# Shaping a nanobody against a nuclear transport factor 2 family protein

An arginine stands on a strand of the target, a nuclear transport factor 2 family protein, where the CDR1 and CDR3 loops of the starting nanobody both reach it. The site also offers nonpolar side chains, a helical glutamate and further arginines. All structures and binding outcomes described here come from computation rather than measurement.

Target sequence: MRTALRSLAFAAALLAVPAAMAQTSDRDAVDRIMQTFLAAYPTADGAAVSQVFHKDGVMIGYSPARGSALLQRTGQELAEGFNGTPAANEDKRKRTYEIVDIAENLAAVRVNLDYPGWRGVDYIVLLKTDGQWQMISKTWTGVLTSNTP

Starting nanobody: QVQLVESGGGLVQAGGSLRLSCAASGNISDFGIVGWYRQTPGSQRELVATIVLYKRYGAGNTNYVDSVKGRFTISGDNAKNTVYLQMSSLKPEDTAVYYCNLLDYGYAFDGPEEYWGQGTQVTVSS

Predicted complex (target, then binder):
């Protein structure tokens, strides 16, 4: 009885440790990618974006306040948009992120955007291929925070 | 910095037509949403029509408020950075100051910057 119970507890601990260590390593890699991506904004650093966003990846979004169509760019077009000139109000733009889930070679990250006149949300999907994590999609939406003349 | 200038307003008899222009100048990205709004004294600005502009992919979807459908047409000329509102079958209730609005999402889709023009008066007499 006591020997079998100790053996089961050992087996459970061994199974949990490898998964926990793999998740921690993948979490650190996804965090580094997100930090690289968000650090690209203050200087509009397109090379940093190209480092972490797959060139054939997709950015797509919708702004319901205007009834607009879906808005789409490739990862390459996104990186080209980081052209060394940040937004005029960049110093007032706030961005935070949280890793929503990491499941095998797939990760999901939520980014919250709090800009003057805009409250936005990005959902970013990353894949690990050949041992390397990379952003493959960014889907966004948001609302205009009230301003009329 | 982007500036929007409306033109083409004026006095017109009911049933007549006007074409409003919204010319944009400054550092505009290749992607935006342009809207025409109108305002009467004592009211909030109300949306009239919108157009999605993609310089790389051409003009996109248009939308209209129900009261102008079939009478107003929004269109864009990307080469001139100009959006038009063709107004036909004008009614006295169309009398307002018309404002152009641009949401410029930037090349990086880093959230919009919003710009307003100063407005142009449209007066429809009976």

Numbering runs sequentially along each chain and follows no antibody scheme. The strand arginine is target R73; residues not marked as the target's belong to the nanobody. Each step mutates the parent, the best design so far.

## CDR3 and its neighbors

Step 1 introduces Y105→W and A108→T in CDR3, and computed binding goes up. W105 keeps the tyrosine's packing against target S63, W118 and W140, though the hydrogen bond to the serine disappears. T108 stays against target F82 and trades target G81 for Y41. Larger side chains may fill this aromatic region better, but their contributions cannot be separated. Both mutations enter the parent.

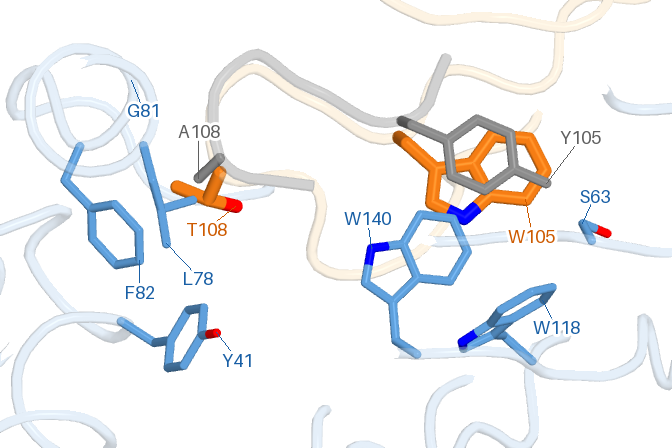
Y105→W and A108→T near target Y41, S63, F82, W118 and W140, with old side chains gray, new ones orange and target residues blue. These views use one predicted model apiece and draw its polar contacts as dashes; some don't hold up in repeat predictions, and the text doesn't count them.

Step 2, F109→Y with G111→S, underperforms in silico. Y109 gains hydrogen bonds to target R73 and W140 but leaves target L71. S111 rests on target Y115 and W118, giving up the glycine's backbone bond to target R93. Meanwhile W105 loses target S63 and W118, so the loop may pay for its new contacts with old ones.

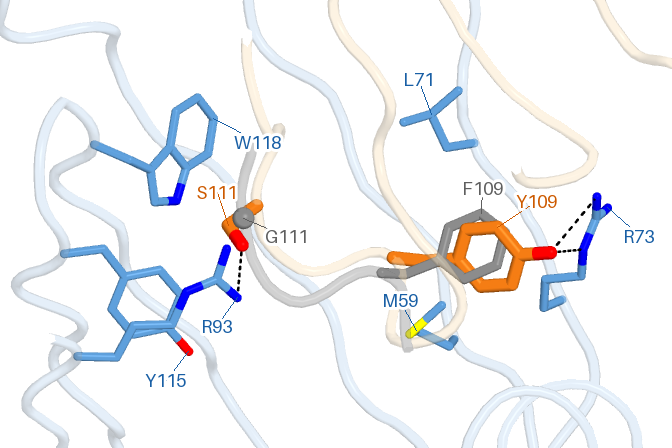
F109→Y and G111→S with target M59, L71, R73, R93, Y115 and W118.

Step 3 combines T50→V in CDR2 with L103→I, Y107→R and G111→K in CDR3, and computed binding goes down sharply. The mutant cannot be placed reliably on the target. In the parent, T50 and L103 touch target R66, Y107 lies on target G81, and G111 bonds to target R93. Added positive charge near arginines is a plausible, unproven cause.

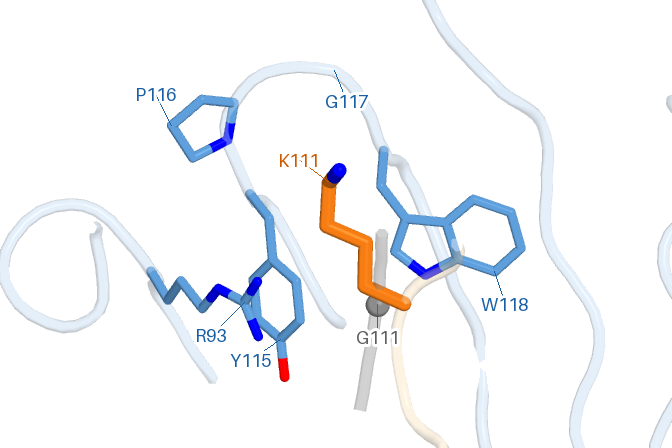
G111→K beside target R93, Y115 and W118.

With F31→P in CDR1 and F109→Y, step 4 is inferior by the score. Proline still touches target L71, while Y109 adds packing on target Q72 and W140 and a hydrogen bond to target R73. E113 loses contacts with target A88 and N89. These mixed changes do not clearly explain the decline.

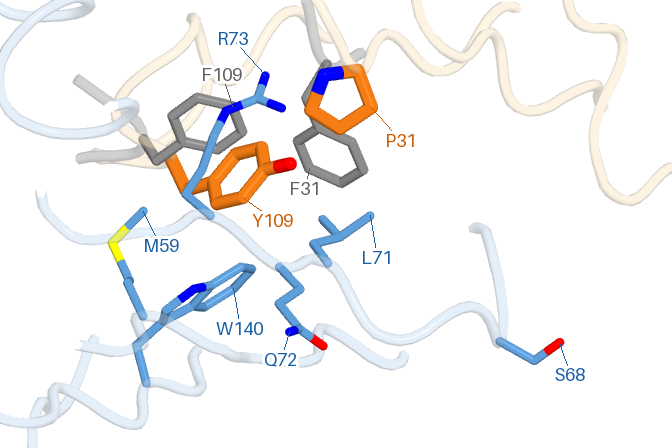
F31→P and F109→Y with target M59, L71, Q72, R73 and W140.

Step 5 rewrites CDR3 with F109→L, D110→Y, P112→M and E113→D, and underperforms badly in silico. No dependable bound arrangement emerges. The parent's D110 forms salt bridges with target R93 and R95, which tyrosine cannot reproduce. That loss may matter, although the other mutations also alter contacting residues.

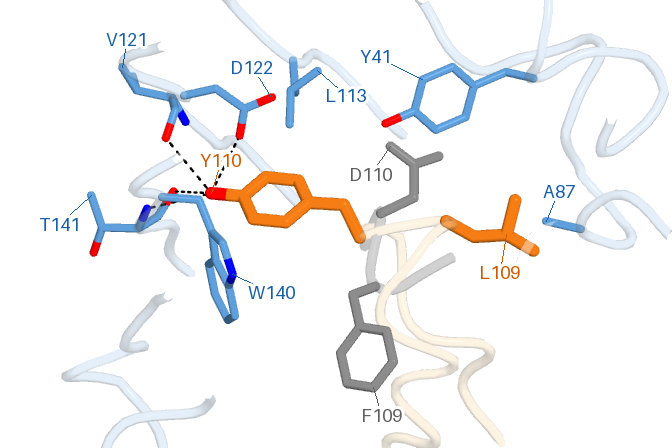
D110→Y and F109→L near target Y41, L113 and W140.

## CDR2 and CDR3 around the target strand

Step 6 makes V52→I and Y54→F in CDR2, and computed binding stays about level. Isoleucine lies against target S68 as valine does, and either ring at position 54 only grazes the target, suggesting that the hydroxyl contributes little. The parent remains the step 1 design.

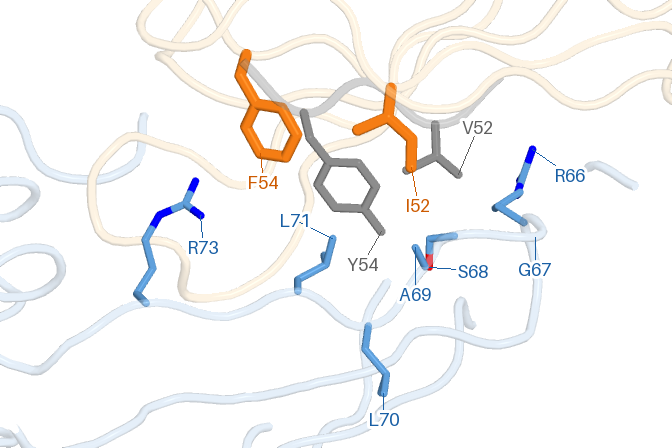
V52→I and Y54→F beside target S68, A69, L70 and L71.

The step 7 mutations, I33→Q, Y54→V, Y107→N and E113→H, give a design that is inferior by the score. The nanobody shifts on the target. N107 only brushes target G81, and H113 touches target A87 in place of the glutamate's bonds to the target backbone at A88 and N89. Y37, N101 and L103 all lose contacts with target R66, so the cost may extend beyond the mutated positions.

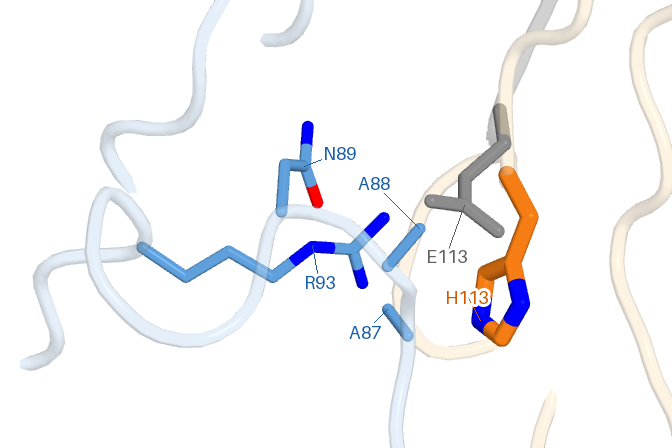
E113→H with target A87, A88, N89 and R93.

Step 8 pairs F109→G with G111→D, and computed binding goes down. Removing the ring leaves little of its packing on target M59, L71 and R73. D111 forms a salt bridge to target R93, but D110 loses its own. An exchange of charge partners probably cannot compensate for the missing ring.

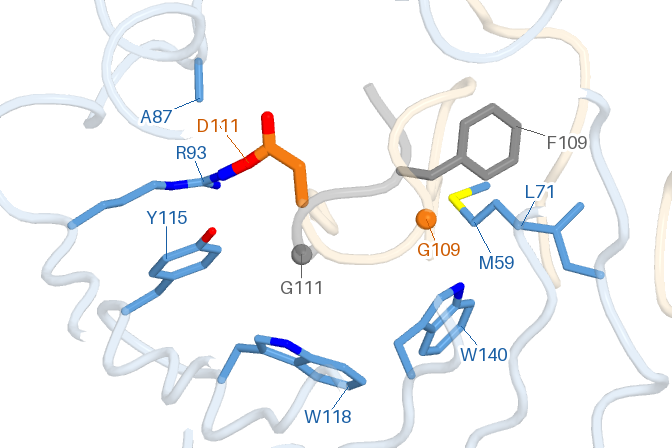
F109→G and G111→D with target M59, L71, R93 and W140.

Step 9 brings together Y54→D, R56→L, F109→Y and G111→S, and it outperforms the parent in silico. Two marginal CDR2 positions now engage: D54 forms a salt bridge with target R73, and L56 lies against target R73 and E77. Y109 hydrogen-bonds to the same arginine, retains target L71 and reaches target L78, while S111 bonds to target R93.

Step 2 makes the same CDR3 mutations in the same parent, so the CDR2 pair accounts for the difference between these outcomes. Adding an acid and removing a positive charge plausibly suits target R73. All four mutations are carried forward.

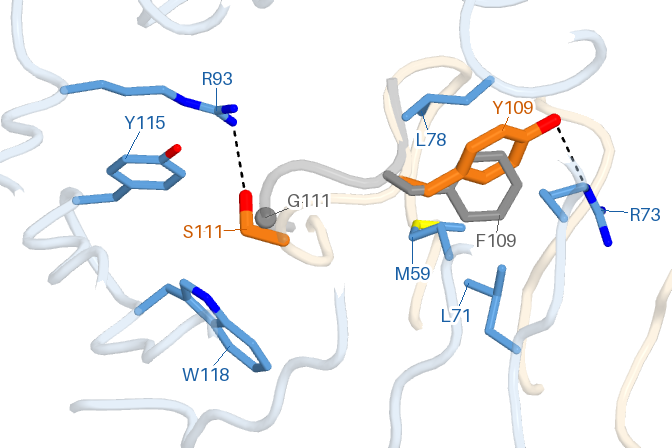
F109→Y and G111→S among target M59, L71, R73, L78, R93 and W118.

## The charged contacts and their surroundings

In step 10, F31→L, T50→D, D54→F and E114→H send computed binding steeply down. The complex is too uncertain for its contacts to be read. The mutations remove the acids that pair with target R73 and R66 in the parent, D54 and E114 respectively, which may explain part of the fall.

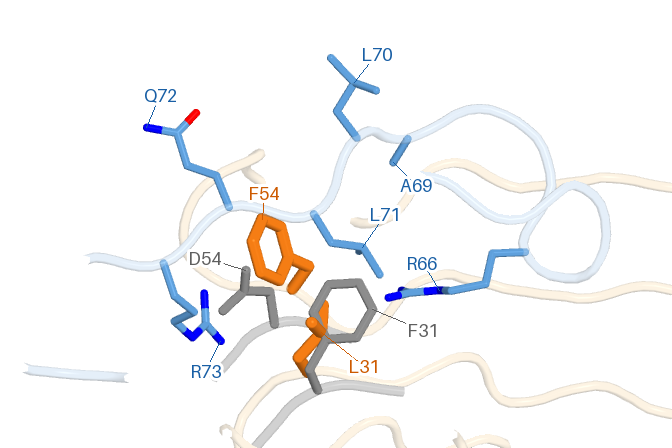
F31→L and D54→F near target R66, L71 and R73.

Step 11, K55→R with P112→A, roughly ties the parent by the score. Position 55 has no lasting target contact with either side chain, and alanine preserves the proline's contact with target W118. S111 loses its bond to target R93 without an evident net cost. Neither mutation is kept.

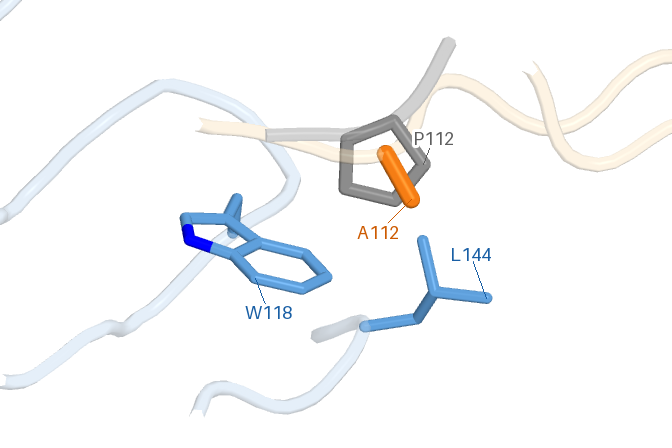
P112→A beside target W118 and L144.

Step 12 applies D30→F, I33→L, D110→E and E114→D, and the result is far inferior by the score. L33 and D114 preserve their predecessors' contacts, but F30 loses the salt bridge to target R73. E110, longer by a methylene group, gives up target R93 and R95 for target K138 and approaches the like charge of target D122. Even a mutation that conserves charge can change partners.

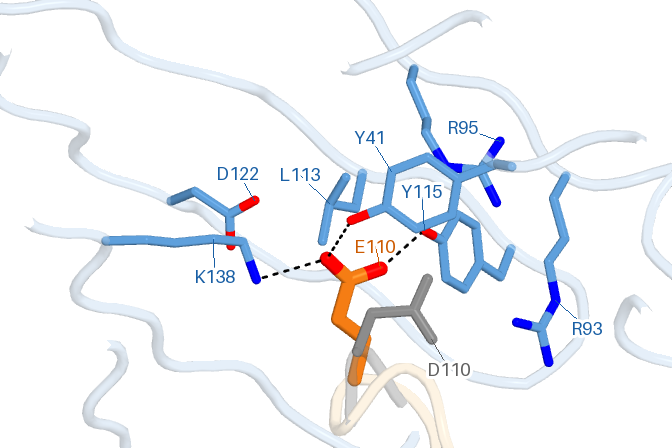
D110→E with target R93, R95, D122 and K138.

For step 13, the mutations are D30→S, Y57→R, Y107→D and T108→D, and computed binding goes up. S30 holds target R73 through hydrogen bonds instead of a salt bridge. R57 turns a hydrogen bond with target E77 into a salt bridge and bonds to the backbone of target Q72, despite lying near target R73. D107 exchanges packing on target G81 for a hydrogen bond to target N83, and D108 stays on target F82. Y37 and N101 also regain bonds to target R66 lost in step 9. Better polar matching may underlie the gain, though no single mutation can be credited. This design becomes the parent.

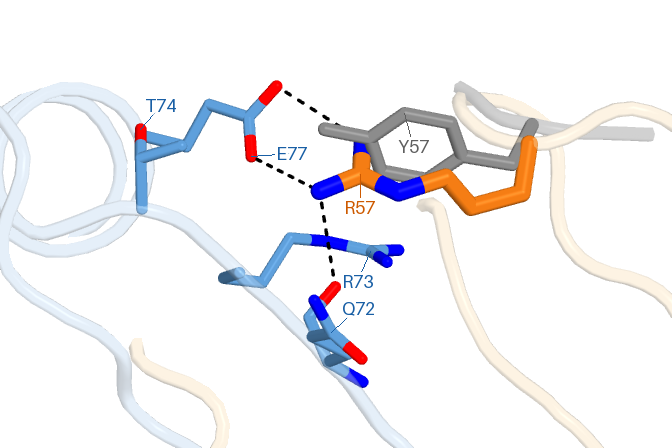
Y57→R beside target Q72, R73, T74 and E77.

Carrying S30→N, F31→W, D54→G and Y109→K, the step 14 design underperforms by a wide margin in silico. Its position on the target is unresolved. S30, D54 and Y109 all bond to target R73 in the parent, so dismantling that network and placing lysine nearby is a likely cause.

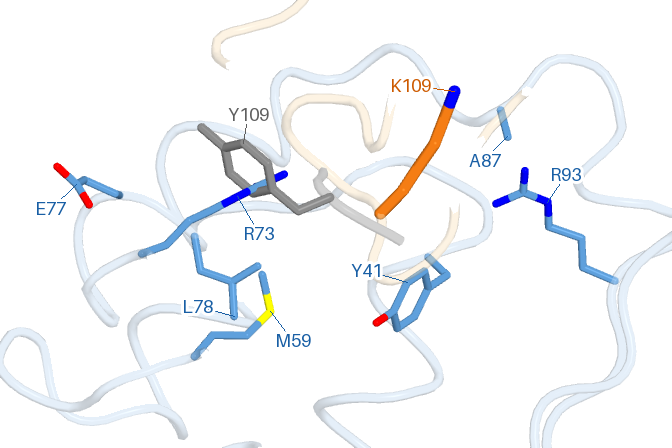
Y109→K among target M59, R73, E77 and L78.

Step 15 makes L56→W and D110→E and is inferior by the score. Tryptophan keeps the leucine's contacts with target R73 and E77. E110 again leaves target R93 and R95 for the neighborhood of target K138 and D122, although D108 picks up target R93. The resemblance to step 12 suggests that aspartate has the more suitable length, but neither step isolates it. The parent is retained.

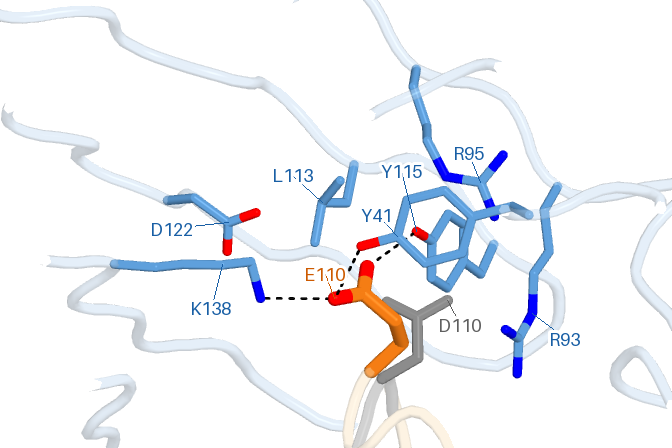
D110→E near target Y41, R93, R95, Y115, D122 and K138.

## The whole interface

The best design is that of step 13, with predicted binding far better than at the start. It accumulates the mutations of steps 1, 9 and 13: D30→S, Y54→D, R56→L, Y57→R, Y105→W, Y107→D, A108→D (by way of threonine), F109→Y and G111→S.

Final nanobody: QVQLVESGGGLVQAGGSLRLSCAASGNISSFGIVGWYRQTPGSQRELVATIVLDKLRGAGNTNYVDSVKGRFTISGDNAKNTVYLQMSSLKPEDTAVYYCNLLDWGDDYDSPEEYWGQGTQVTVSS

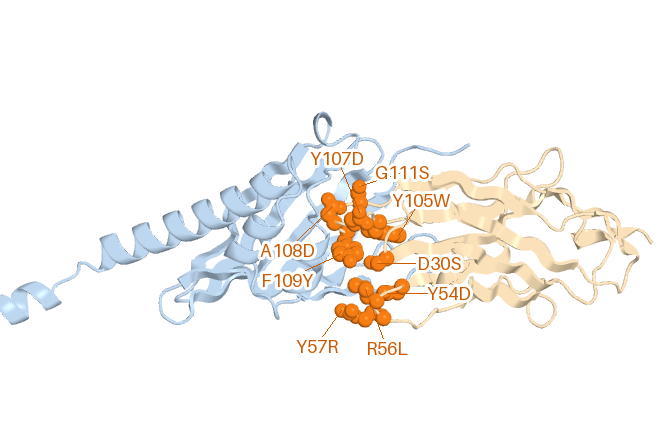
The final complex, with the target pale blue, the nanobody pale orange and side chains that differ from the start as orange spheres.

The predictions favor a binder that surrounds target R73, with a hydrogen-bonding residue at 30, an acid at 54, a nonpolar side chain at 56 and an aromatic ring at 109. Tyrosine at 109 features in a gain only alongside D54 and L56. Next to this group, arginine at 57 complements target E77.

Elsewhere, the favored design sets aromatic F31 and W105 against target L71, aspartate at 110 against target R93 and R95, and an acid at 114 against target R66. D107 and D108 meet target N83 and F82. Positions 52, 55 and 112 appear to tolerate modest changes.

The predictions argue against removing the ring at 109, lengthening or neutralizing D110, stripping acids from the target's arginines, or placing positive charges at 107, 109 or 111. Each caution is inferred from mutations made in combination.